The target is the Fe-S cluster assembly protein HesB from Nocardioides.

Target sequence: MFTLTHQAHEAVRQISSSGTTAEVPGLRISRRSDRPTFAVRRAAAPQEMDRVVEHDGARVYLAPIAALRFADSVLDVRTDQSGRLEFIVRDHDDD

Starting nanobody, numbered sequentially along the chain: ELQLVESGGGLVQAGGSLTVSCAASGFTLRSYFLGWSRQAPGKERELVAAINRKGRTLYADTVKGRFTISRDNAKNTLYLQMNSLKPEDTAMYYCAAMKLPGGGSPLEDKEYWGQGTQVTVSG

Predicted complex (target, then binder):
């Protein structure tokens, strides 16, 4: 199943608490159309086909191909040299 | 060197069936996220089907119910079974394999692509 580290959970919870009362903000992970990578962005609400992962006030919205790709992955976060948050993903080490 | 080689394309009548395959050399497909994409002349490449390491699948709406993606890890090969083919399915079909770099990274996968196999549906 898709899970968050403690640090990622706190970061996503801040995103999820940042909107108006009409919004359901979360971190959205989707496949880019122009290159073979995934993008993350703040979203005001899930899209119709998104898988919603919600835990303790943190919401992640996975577009269908992201839900498939990261079904058993762990979301983490770190701060890069410029102080910006950088979300990272690890696959579980299993055979 | 790491390679993906597609095969099995050809000319087929509308309503017919065809299986294309993708063989990997230089690496093992077992731990990769795999997919088929297609590109018709003058159009953008589009995702057709994907399969994860646990065998769960996703299909484009335009092929759902007609195409089946599968993998055979023992043969290091990815397949796409195409049934009820339509002229609109005519395209170059590419396989892709994606795996994160070791140690975790930004949400970019390293991708490997084949050179494609042509499927032409007349009809």

All structures and outcomes here were computed, and none was measured in an experiment.

## Step 1: K54R/R56W

In the nanobody's CDR2, Lys54 formed a salt bridge with target Asp72, while Arg56 sat near the like-charged target Arg51. The double swap scored above the starting design and became the template. Arg54 kept the bridge and also packed against Asp72, and Trp56 settled on target Ala71. Added packing and relief of charge repulsion may both have helped.

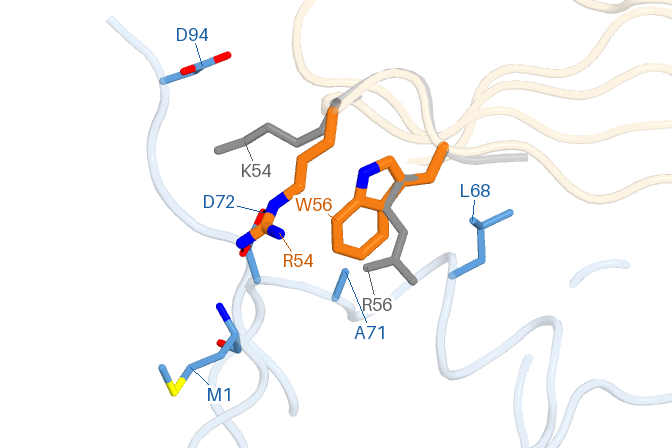
K54R/R56W with target Leu68, Ala71 and Asp72; old side chains are gray, new ones orange and target residues blue. Here and below, any dashes link polar atoms that lie close in one sampled model; only those that persist from model to model count as bonds in the text.

## Step 2: R54K/W56R/S105Y

Arg54 and Trp56, which touched target Asp72 and Ala71, were reverted, and tyrosine replaced CDR3 Ser105, which grazed target Ile88. The variant scored far below the template. No reliable pose emerged, and since only Tyr105 distinguished it from the starting design, the bulky ring probably disturbed the fit of CDR3.

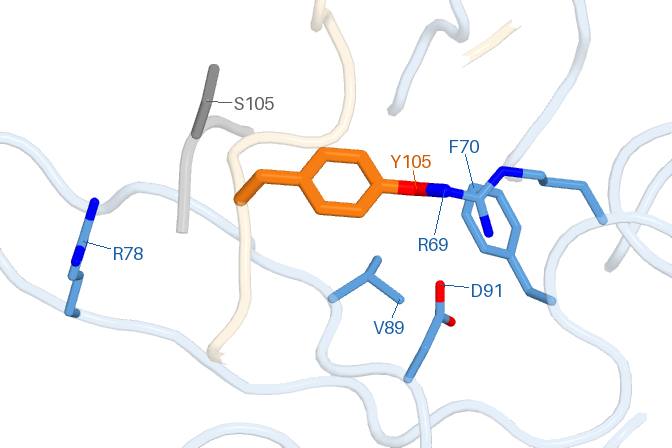
S105Y with target Arg69, Phe70 and Val89.

## Step 3: F33L/W56R/L100S

Phe33 in CDR1 lay against target Ile65, Leu68 and Arg69, Trp56 against target Ala71, and CDR3 Leu100 against target Val89, Arg90 and Asp91. Swapping all three scored about level with the template, which was kept. Leu33 no longer reached Ile65, and Arg56 and Ser100 made only glancing contacts, while binder Met98 picked up target Arg31. Either the lost packing mattered little or opposing effects cancelled.

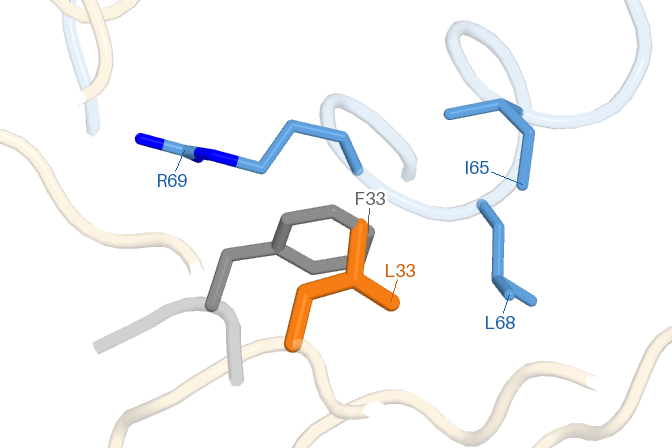
F33L with target Ile65, Leu68 and Arg69.

## Step 4: F33L/M98E

Leucine again replaced Phe33 on the target's Ile65 to Arg69 helix, and glutamate replaced CDR3 Met98, which had no lasting contact. This pair scored far below the template and could not be placed confidently. Leu33 had been tolerated in step 3, so suspicion fell on Glu98 in this sequence context.

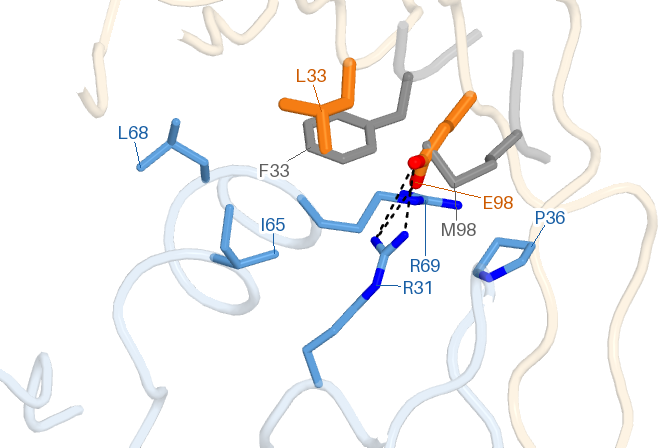
F33L/M98E with target Arg31, Pro36, Leu68 and Arg69.

## Step 5: L100Y/S105L/P106Y

Within CDR3, Leu100 rested on target Val89 to Asp91, Ser105 brushed target Ile88, and Pro106 met target Glu86. The larger replacements scored below the template. Without a dependable pose, crowding and the loss of proline's rigidity were only possible explanations.

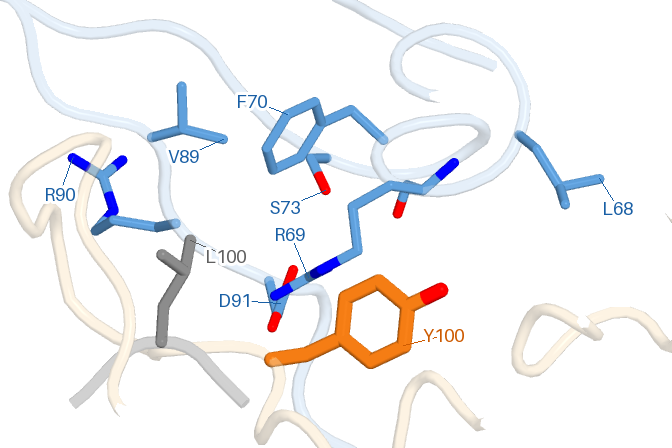
L100Y, laid onto the template's pose, with target Arg69, Val89, Arg90 and Asp91.

## Step 6: F33W/S105Q

Tryptophan replaced Phe33 against the target helix, and glutamine replaced Ser105 near target Ile88. The result scored far below the template, with no convincing binding mode. The indole may have been too large beside the helix, though glutamine could also have been responsible.

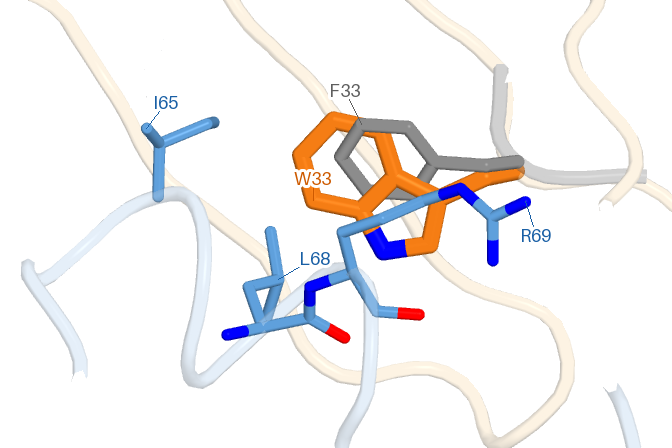
F33W, laid onto the template's pose, with target Ile65, Leu68 and Arg69.

## Step 7: R30H/F33Y

Both swaps fell in CDR1, where Arg30 had no stable partner and Phe33 covered target Ile65, Leu68 and Arg69. They scored far below the template and left the pose uncertain. Together with step 6, this suggested little room beyond phenylalanine at position 33, although neither step isolated that change.

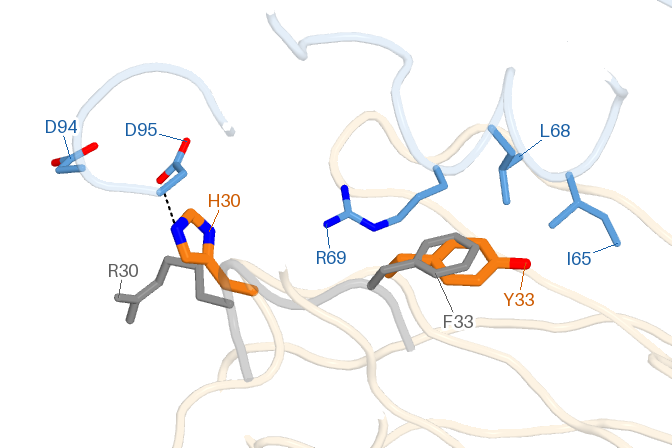
R30H/F33Y with target Ile65, Leu68, Arg69, Asp94 and Asp95.

## Step 8: F33L/L100S/S105N

This step trimmed Phe33 on the target helix and Leu100 on target Val89 to Asp91, and replaced Ser105 near target Ile88. It scored above the template, and all three swaps were carried forward. Leu33 held target Leu68 and Arg69, Ser100 touched only lightly, and Asn105 had no steady partner. Binder Leu58 gained target Leu68, and binder Pro106 shifted from target Glu86 to Val89 and Arg90, so the benefit may have come from neighbours resettling. Step 3 shared two of these swaps, which pointed to Trp56, Asn105 or both as the difference.

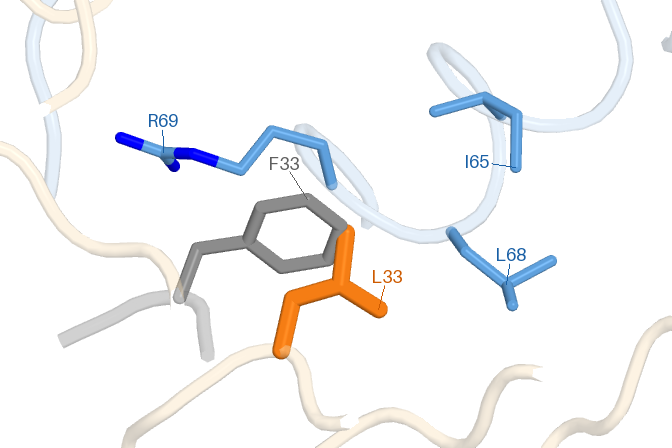
F33L beside target Ile65, Leu68 and Arg69.

## Step 9: L33I/M98L/P106K

In the new template, Leu33 touched target Leu68 and Arg69, Met98 target Arg31, and Pro106 target Val89 to Asp91. Their replacements scored below it. Ile33 and Lys106 kept those partners, and Lys106 added a backbone hydrogen bond to Val89, but Leu98 only skimmed Arg31. Binder Glu108 and Asp109 also lost contacts with target Pro36, Thr37 and Arg69, a loosening that may have outweighed the gains.

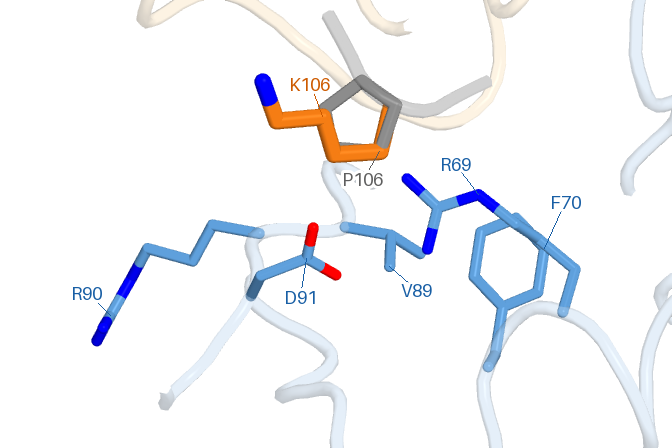
P106K with target Val89, Arg90 and Asp91.

## Step 10: L33F/R54K

Leu33, on target Leu68 and Arg69, and Arg54, paired with target Asp72, returned to their starting identities. The template scored above this variant. Phe33 regained target Ile65 and Lys54 kept the bridge, but binder Leu58, Glu108 and Asp109 lost contacts with target Leu68, Thr37 and Pro36, respectively. Extra local packing apparently came with a poorer fit elsewhere.

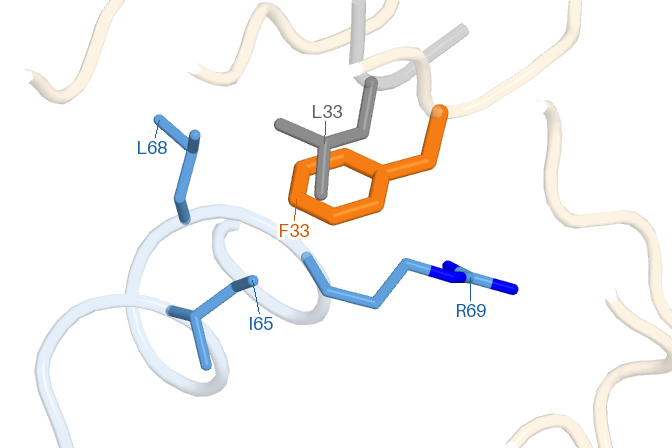
L33F with target Ile65, Leu68 and Arg69.

## Step 11: W56F/L58W

In CDR2, Trp56 lay on target Arg51 and Ala71, and Leu58 on target Pro64, Ile65 and Leu68. The two swaps scored below the template. Trp58 reached the same residues as leucine, whereas Phe56 lost both partners and merely grazed Leu68. The smaller ring's shorter reach seemed the likelier cause.

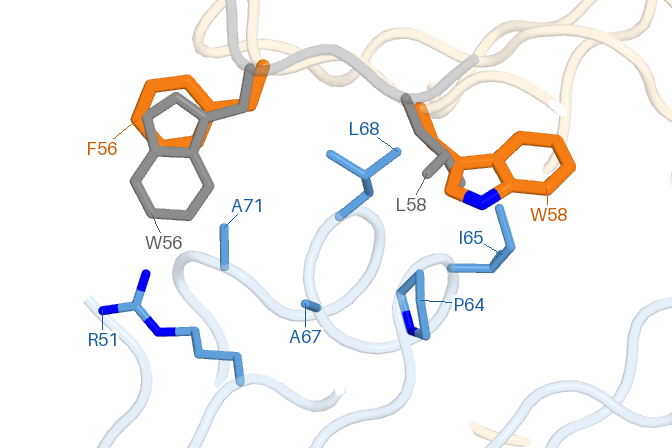
W56F/L58W with target Arg51, Pro64, Ile65, Leu68 and Ala71.

## Step 12: L33D/D109Y

Leu33 contacted target Leu68 and Arg69, while CDR3 Asp109 formed a salt bridge with that arginine and a backbone hydrogen bond with target Pro36. The variant scored roughly even with the template and was not adopted. Asp33 retained only Leu68. Tyr109 gave up the bridge but kept the backbone bond and spread over target Arg31, Pro36, Thr37 and Phe38, perhaps compensating for the losses.

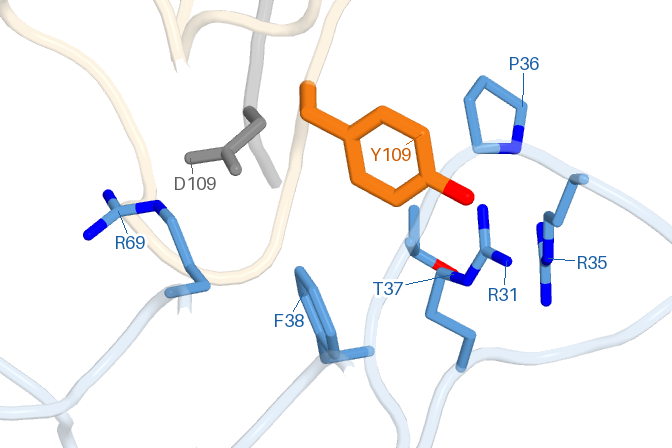
D109Y with target Arg31, Pro36, Thr37, Phe38 and Arg69.

## Step 13: T28P/R54G

Proline replaced CDR1 Thr28, which had no steady contact, and glycine replaced Arg54, the partner of target Asp72. This design scored below the template. Neither new residue engaged the target. The missing salt bridge was the simplest explanation, though both swaps could also have altered loop shape.

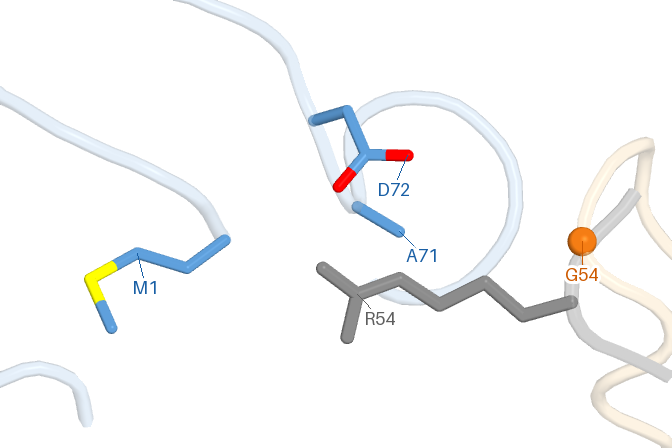
R54G with target Met1, Ala71 and Asp72.

## Step 14: K99R/E111Q

In CDR3, Lys99 lightly touched target Arg69 and Asp95, and Glu111 bridged to target Arg31 while resting on target Pro36. Scoring on a par with the template, the pair was left behind. Arg99 stayed peripheral, and Gln111 kept Pro36 and hydrogen-bonded to Arg31. That bond, with a new bridge from binder Arg53 to target Asp93, may have offset the lost charge pair.

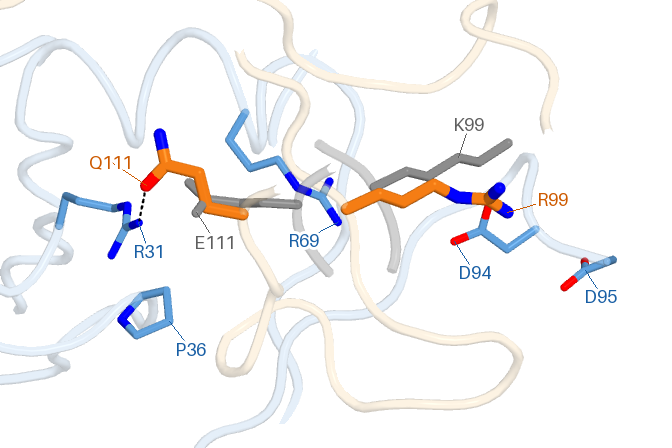
K99R/E111Q with target Arg31, Pro36, Arg69, Asp94 and Asp95.

## Step 15: S31Y/W56R

Binder Ser31 in CDR1 brushed target Asp94 and Asp95, and Trp56 covered target Arg51 and Ala71. With both swapped, the design scored below the template. Tyr31 found no stable partner, and Arg56 touched target Leu68 but brought positive charge back beside Arg51. Repulsion plausibly contributed, as did the loss of CDR3 contacts with target Pro36 and Thr37.

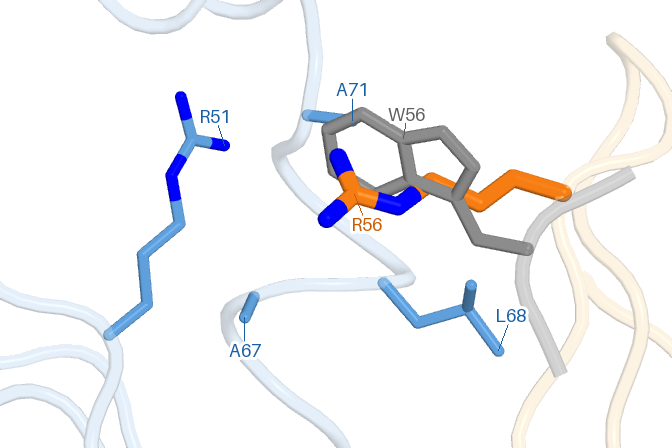
W56R with target Arg51, Leu68 and Ala71.

## Step 16: S31D/L33I

Aspartate replaced binder Ser31 near target Asp94 and Asp95, and isoleucine replaced Leu33 on target Leu68 and Arg69. The variant scored far below the template. Asp31 made no lasting contact, and Ile33 lost Leu68. The target's acidic tail may have repelled the new carboxylate, but isoleucine, also present in step 9, could have shared the blame.

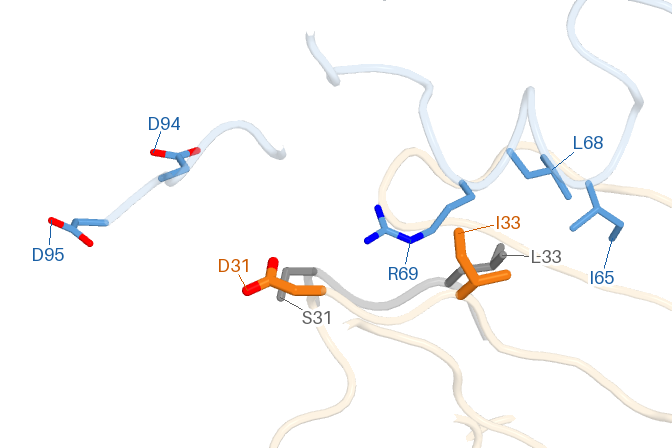
S31D/L33I with target Leu68, Arg69, Asp94 and Asp95.

## Step 17: M98E/E108N

In CDR3, Met98 leaned on target Arg31 and Glu108 on target Thr37. This pair scored above the template and replaced it. Glu98 formed a salt bridge with Arg31 and Asn108 kept Thr37, although binder Pro106 let go of target Arg90 and Asp91. The bridge probably helped, but only in context: the step 4 variant also carried Glu98, without Ser100, Asn105 or Asn108, and the contacts did not explain its very different outcome.

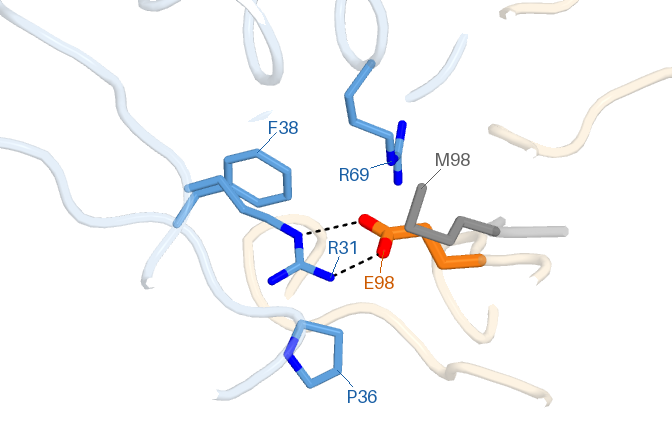
M98E with target Arg31, Pro36, Phe38 and Arg69.

## The resulting design

The best design came from step 17. It carried F33L/K54R/R56W/M98E/L100S/S105N/E108N and scored far above the start, with a moderately confident predicted interface.

Final sequence: ELQLVESGGGLVQAGGSLTVSCAASGFTLRSYLLGWSRQAPGKERELVAAINRRGWTLYADTVKGRFTISRDNAKNTLYLQMNSLKPEDTAMYYCAAEKSPGGGNPLNDKEYWGQGTQVTVSG

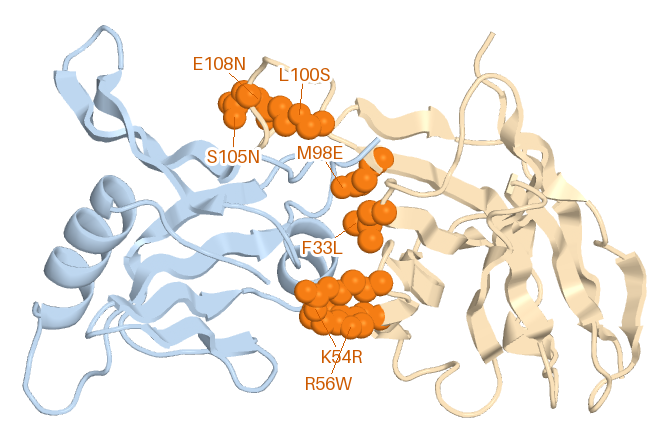
The whole final complex, with the target pale blue, the binder pale orange and side chains that differ from the start as orange spheres.

## What this target wants

Along the target's helical face, the predictions favored moderate hydrophobic side chains: binder Leu33 on Leu68 and Arg69, framework Leu47 on Ile65, and binder Leu58 on Pro64, Ile65 and Leu68. Binder Asn52 added a hydrogen bond to the Leu68 backbone. Nearby, they favored a positive residue at binder position 54 for target Asp72, and a broad, neutral tryptophan at 56 across target Arg51 and Ala71.

In the modelled CDR3, Leu107, which was never swapped, packed against target Phe38, Val40, Phe70 and Val89 and paired with the Phe38 backbone, while binder Pro106 lay on target Ile88 and Val89. Acidic side chains suited the target's arginines, with binder Glu98 and Glu111 facing Arg31 and binder Asp109 facing Arg69, though tyrosine at 109 and glutamine at 111 were tolerated. Binder Arg30, Arg53 and Lys99 complemented the target's acidic Asp94 and Asp95.

The predictions disfavored designs with tryptophan, tyrosine or isoleucine at binder position 33, glycine at 54, tyrosine at 105, positive charge beside target Arg51, or negative charge beside the acidic tail. Most of these swaps were seen only in combination, so each preference is best treated as dependent on the surrounding sequence.